The starting design is an 81-residue minibinder that rests its second and third helices, and the loop between them, against an S-adenosyl-L-methionine methyltransferase from Hyphomicrobiales.

Target: MSRLESTINRLIAQKVLLDHVATLIGAREGPVFELGLGNGRTFDHLRQIFPQRDIFAFDRSIRAHAGCIPDAEHMVVGDMRDTLRLVHPRVPGKPVLIHADMGAGDPTADLATREWLSPLVAAWAADDGYVLSDRPLELPGFAELKRPAEAPVSPHILYQKAA

Starting design: GLTFEEKIEKIKQKWEEKLKKAPEEIREEAKRIFNKLSKFSIENAEENYEKLLKGETPLTEEEILKSLEVNLKYDVLSFLQ

The two are predicted to dock like this:
């Protein structure tokens, strides 16, 4: 399979999995965390599927496409090792969804990210809340959920935090 | 009027001064973290201002400075409760 085909499958999987988790969340109250803004593609999709939720984007910089830039109140700039520890005054509660798009493609870097990110994600997630990650996380007390059949093969993993 | 750099410095000084209200036992750590995070926020503001001057962003100067101030505000508020 080509790199182009792998990229297409990854993007389709992201959309399918985000759409799926939105149905699981339903009317439950709570914000959404977008970990990694990048070009803003998935943040833009999150706004469409959650048009009335607070979605907080976390990134070192704002480099998103023009139509995908979060407003100032929802854009958390800085190192996530610090900002995830300090964001409490800014957010209305624990997120019902944490979307982590943090994979670097380098196994050593991805393992290091897993080590520092996992406890922050575990602490932030709402009870019964969901985590969609593009790489494995160490989340004790979470269950890995079955992917919907229409999601193409990708490295994404969907977790749910136990109540 | 003030230059962009002078506006950034005024915003930083405003919020840095408020850190003096943090409890004494955490003040040194709060200052360290504030300096680290403000560096990211200021670099982001400067990068987007350069894009604005080149016509490469829809962000206005006001929106760039607002994003900077909101981030510095909440960085400080995390230590003031």
């Amino acid at each position: 399979m080509s790199r182009l085909e792998s990229t297409i499958n990854r993007l389709i999987a992201q959309k399918v999995l985000l759409d799926h988790v939105a149905t699981l969340i339903g009317a439950r109250e709570g914000p959404v965390f977008e970990l990694g803004l990048g070009n803003g593609r998935t943040f833009d999709h999150l706004r469409q599927i959650f048009p009335q939720r607070d979605i907080f984007a976390f990134d070192r910089s704002i480099r998103a496409h023009a139509g995908c830039i979060p407003d100032a109140e929802h854009m958390v700039v800085g190192d996530m090792r610090d900002t995830l520890r300090l964001v409490h005054p800014r957010v209305p509660g624990k997120p019902v969804l944490i979307h982590a798009d943090m994979g670097a493609g380098d196994p050593t870097a991805d393992l290091a990210t897993r080590e520092w990110l996992s406890p922050l994600v575990a602490a932030w997630a709402a009870d019964d809340g969901y985590v969609l990650s593009d790489r494995p996380l160490e989340l004790p007390g979470f269950a890995e959920l079955k992917r919907p059949a229409e999601a193409p093969v990708s490295p994404h993993i969907l977790y749910q935090k136990a109540a | 009027g003030l230059t962009f750099e002078e506006k950034i410095e005024k915003i930083k000084q405003k919020w840095e001064e408020k850190l003096k209200k943090a409890p004494e036992e955490i003040r040194e750590e709060a200052k360290r973290i504030f300096n680290k995070l403000s560096k990211f926020s200021i670099e982001n503001a400067e990068e987007n201002y350069e894009k604005l001057l080149k016509g490469e962003t829809p962000l206005t100067e006001e929106e760039i400075l607002k994003s900077l101030e909101v981030n510095l505000k909440y960085d400080v508020l995390s230590f003031l409760q």

Binder helix 2 runs from the target's Asp82 to its Arg63, with a salt bridge to each. The connecting loop covers target Ala66 and Ile69, while helix 3 crosses the target strand containing Met75 and Val77 and reaches Leu86, Pro89 and Arg90. Every structure here, like every gain, loss or unchanged result, is estimated by computation rather than measured.

## Leu77 and Ser78

What do glutamate in place of Leu77 and alanine in place of Ser78 do?

Prediction: The pair comes out ahead of the starting design. Glu77 only grazes target Pro89, as leucine did, while Ala78 keeps serine's contact with target Leu86 and adds Pro89. Alanine may suit this nonpolar patch better, but neither mutation is tested alone. Both are kept, giving the working design.

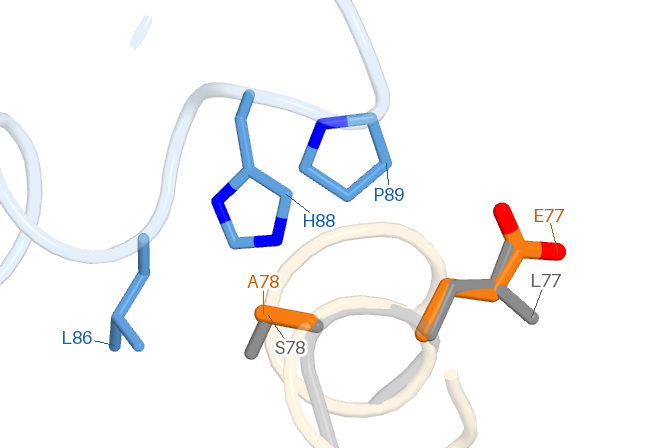
Glutamate in place of Leu77 and alanine in place of Ser78, with old side chains gray, new ones orange and target Leu86, His88 and Pro89 blue. Dashes in these pictures mark polar contacts in a single prediction; the discussion ignores those that don't recur across predictions.

## Leu59 and Asn71

What about phenylalanine in place of Leu59 with aspartate in place of Asn71?

Prediction: The predicted effect is strongly negative, and both are dropped. Leu59 lies against target Ile69, and Asn71 hydrogen-bonds to target Arg90 and the backbone of Met75 and Val77. The mutated binder cannot be placed reliably, so its contacts are unknown. Aspartate lacks asparagine's hydrogen-bond donor, a plausible cause, though Phe59 could also be responsible.

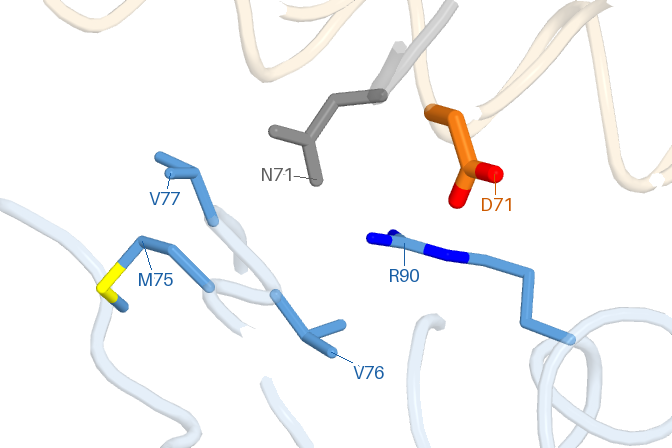
Aspartate in place of Asn71, beside target Met75, Val76, Val77 and Arg90.

## Asn48

How does aspartate in place of Asn48, on helix 2, fare?

Prediction: It comes out behind, so Asn48 stays. A faint touch on target Ile62 gives way to no stable contact. Two hydrogen bonds appear elsewhere, but binder Pro58 and Leu59 both lose target Ile69, which may outweigh them.

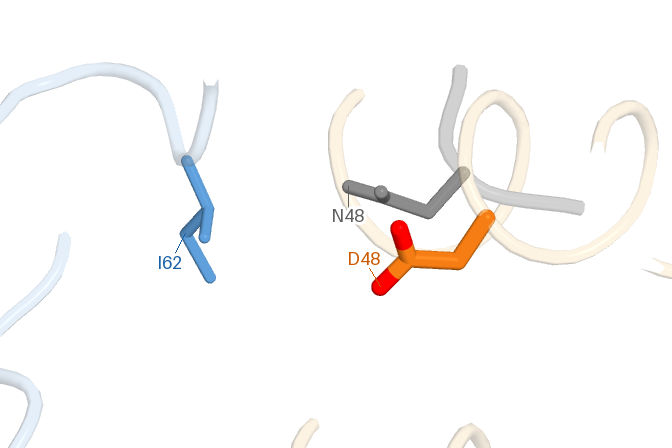
Aspartate in place of Asn48, near target Ile62.

## Glu47

What follows from phenylalanine in place of Glu47?

Prediction: This mutation is predicted to impair binding greatly and is discarded. Glu47, on helix 2, forms a salt bridge with target Arg63. The ring still leans on that arginine, but packing apparently cannot replace the attraction of opposite charges.

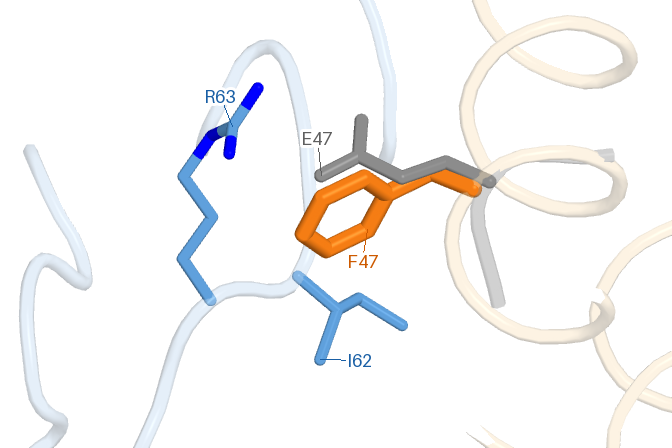
Phenylalanine in place of Glu47, with target Ile62 and Arg63.

## Pro58

What does serine in place of Pro58 do in the loop?

Prediction: The effect is about neutral, and proline is retained. Proline nestles against target Ala66 and Ile69, whereas serine only brushes them, suggesting that close packing at this position contributes little.

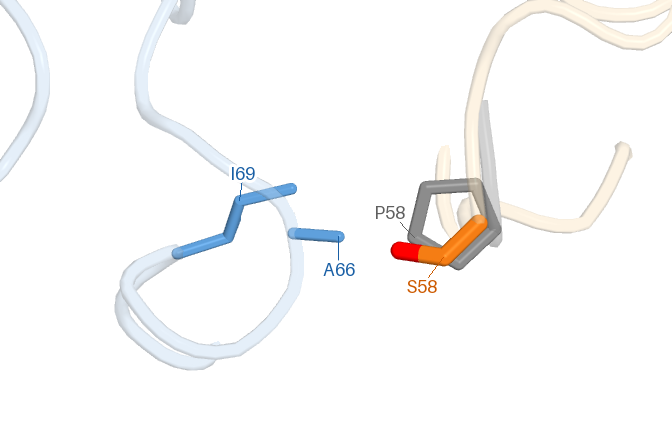
Serine in place of Pro58, next to target Ala66 and Ile69.

## Phe40

How does glutamine in place of Phe40 compare?

Prediction: It comes out far ahead and joins the working design. On helix 2, phenylalanine lay across target Arg60, Gly78 and Asp79; glutamine hydrogen-bonds to the backbone of Asp79. Binder Glu77 also settles against target Pro89. A polar amide probably fits this charged patch better than a hydrophobic ring.

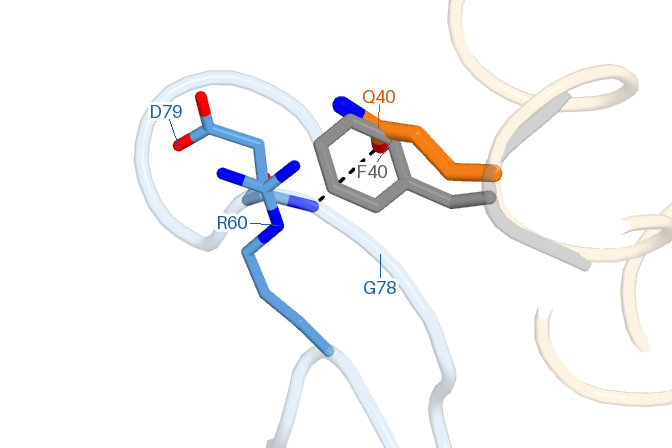
Glutamine in place of Phe40, with target Arg60, Gly78 and Asp79.

## Leucine at 44

What happens with leucine in place of Asn44, on helix 2?

Prediction: The predicted effect is large and negative, so asparagine remains. Leucine touches the same target residues, Ser61, Ile62 and Val77, but cannot make asparagine's hydrogen bond to the Ile62 backbone. Binder Asn48, which bonds to that backbone in the working design, loses its bond too. These polar links seem to matter more than hydrophobic contact.

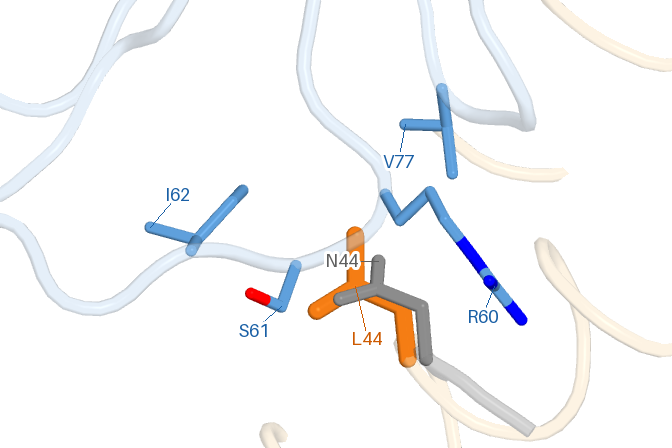
Leucine in place of Asn44, among target Arg60, Ser61, Ile62 and Val77.

## Aspartate at 44

And aspartate in place of Asn44?

Prediction: This design comes out roughly level and is not adopted. Aspartate, close to asparagine in shape, preserves both the packing and the hydrogen bond to target Ile62. The position appears to tolerate a negative charge when that bond survives.

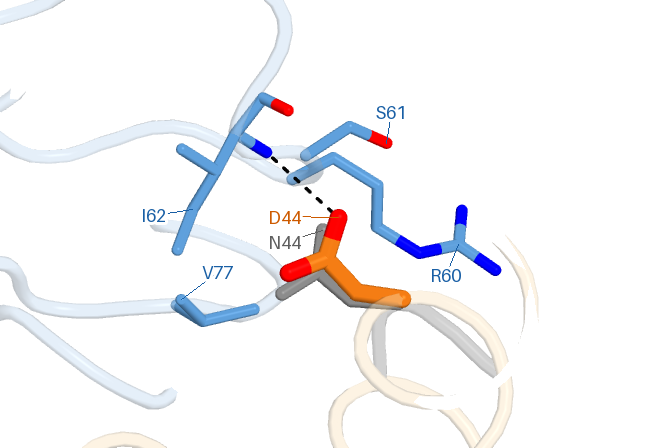
Aspartate in place of Asn44, among target Arg60, Ser61, Ile62 and Val77.

## Ser67

What is the effect of tyrosine in place of Ser67, on helix 3?

Prediction: Tyrosine is predicted to improve binding and is carried forward. Serine scarcely reached the target. Tyrosine fits against target Ile62, Asp71, Ala72 and Met75 and hydrogen-bonds to the backbone of Pro70, while binder Tyr74 gains a bond to target Glu73. The ring likely fills unused space, with its hydroxyl adding a polar anchor.

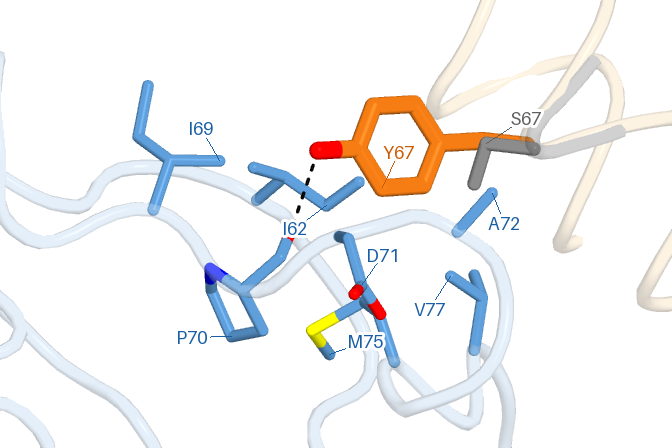
Tyrosine in place of Ser67, with target residues including Ile62, Pro70, Asp71, Ala72 and Met75.

## Leu37

How does helix 2 respond to glutamate in place of Leu37?

Prediction: The design falls behind, and leucine stays. Leucine rests on target Asp82. Glutamate adds a hydrogen bond to the backbone of target Asp79 but brings its negative charge close to both aspartates. Repulsion may explain the result, along with the loss of bonds from binder Asn71 and Tyr74 to target Arg90 and Glu73, respectively.

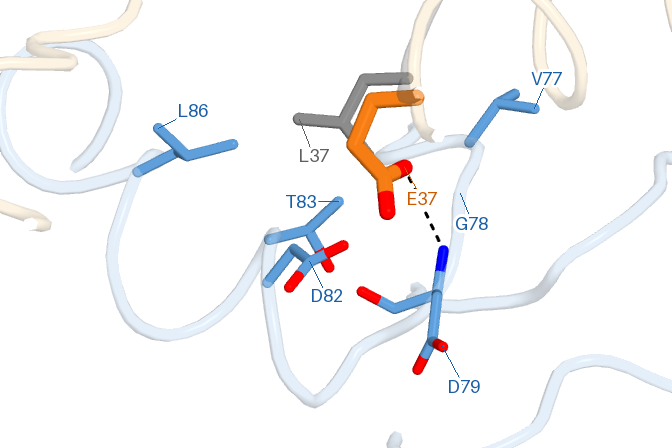
Glutamate in place of Leu37, near target residues including Asp79, Asp82 and Leu86.

## Tyr74

Where does tryptophan in place of Tyr74 leave the design?

Prediction: Predicted binding is essentially unchanged, and tyrosine is kept. Either ring covers target Pro89 and Arg90. The hydrogen bond to target Glu73 disappears, as does some packing elsewhere, so the aromatic surface may be what counts at this helix 3 position.

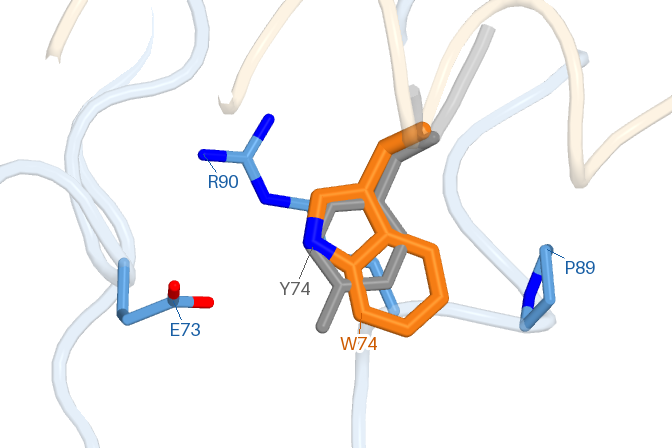
Tryptophan in place of Tyr74, beside target Glu73, Pro89 and Arg90.

## Leu37 and Asn44

What comes of arginine in place of Leu37 together with tyrosine in place of Asn44?

Prediction: The predicted effect is negative, and neither is kept. Arg37 still meets target Asp82, adds Leu86 and bonds to the Val77 backbone. Tyr44 lies against target Ile62, but the bonds from binder positions 44 and 48 to its backbone vanish, as does binder Lys36's salt bridge to target Asp79. These losses may outweigh the gains, though arginine's own effect is unknown.

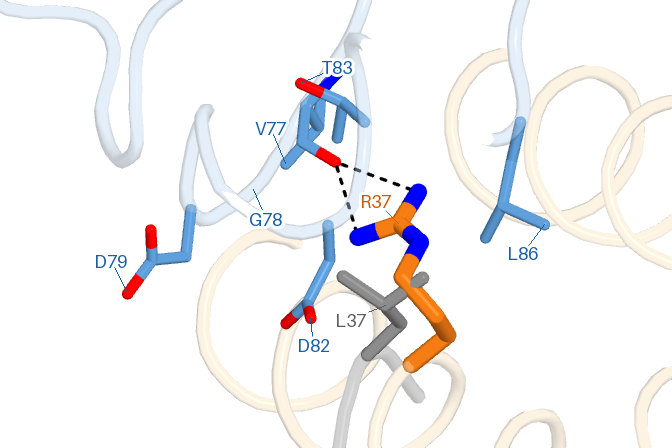
Arginine in place of Leu37, near target residues including Val77, Asp79, Asp82 and Leu86.

## Tryptophan at 44

How does tryptophan in place of Asn44 perform?

Prediction: It comes out far behind and is set aside. Like leucine, it contacts target Ser61, Ile62 and Val77 while both hydrogen bonds to the Ile62 backbone are lost. More surface seems no substitute for a small polar side chain here.

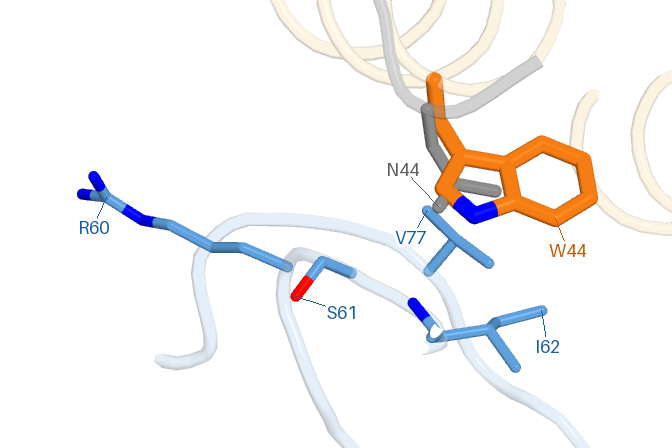
Tryptophan in place of Asn44, among target Arg60, Ser61, Ile62 and Val77.

## Asn48 and Phe79

What if aspartate in place of Asn48 accompanies glycine in place of Phe79?

Prediction: Together they are predicted to impair binding, and both are dropped. Binder positions 48 and 44 lose their hydrogen bonds to target Ile62, and glycine gives up phenylalanine's contact with target Leu86. New contacts from binder Leu37 and Gln40 apparently do not compensate. Asp48 was unfavorable alone in an earlier design, but glycine's share is unresolved.

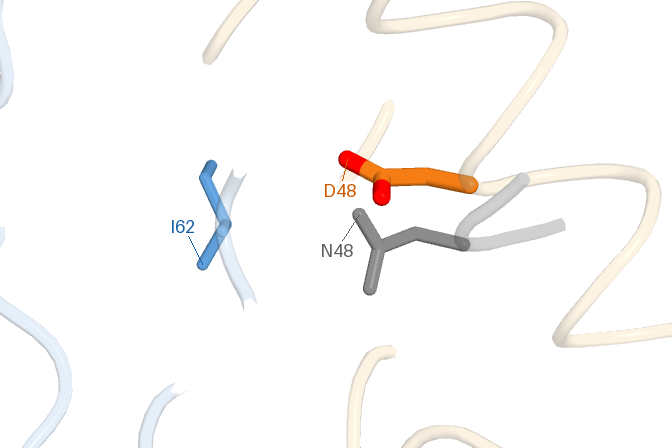
Aspartate in place of Asn48, near target Ile62.

## Pro58 revisited

How does serine in place of Pro58 fare now that Gln40 and Tyr67 are present?

Prediction: Again it makes little difference, and proline stays. Serine loosens the loop's contact with target Ala66 and Ile69 at no clear cost.

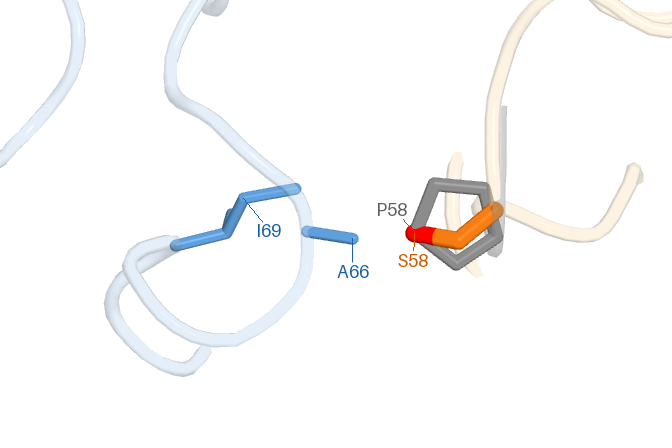
Serine in place of Pro58, next to target Ala66 and Ile69.

## The resulting design

The best design overall carries glutamine in place of Phe40, tyrosine in place of Ser67, glutamate in place of Leu77 and alanine in place of Ser78. It comes out far ahead of the start in the prediction, with a confidently modelled interface.

Final design: GLTFEEKIEKIKQKWEEKLKKAPEEIREEAKRIFNKLSKQSIENAEENYEKLLKGETPLTEEEILKYLEVNLKYDVEAFLQ

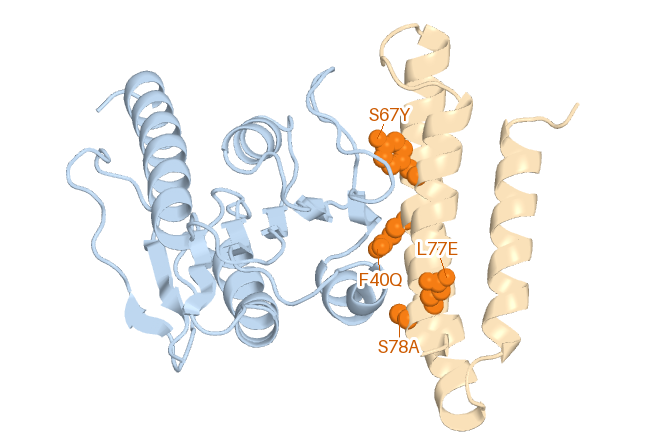
The whole final complex, with the target pale blue, the binder pale orange and side chains that differ from the start as orange spheres.

What does this target want from a binder?

On helix 2, the predictions favor polar side chains that bond to the target's backbone: glutamine at 40 for Asp79, and asparagine at 48 with asparagine or aspartate at 44 for Ile62. They also favor glutamate at 47, opposite target Arg63.

On helix 3, they favor tyrosine at 67 and accept tyrosine or tryptophan at 74. Paired mutations give less direct support for Asn71 along the target strand, and for Glu77, Ala78 and Phe79 beside target Leu86 and Pro89. Loop position 58 tolerates proline or serine.

The predictions argue against phenylalanine at binder positions 40 and 47, hydrophobic or aromatic side chains at 44, aspartate at 48, and a negative charge at 37 beside target Asp79 and Asp82.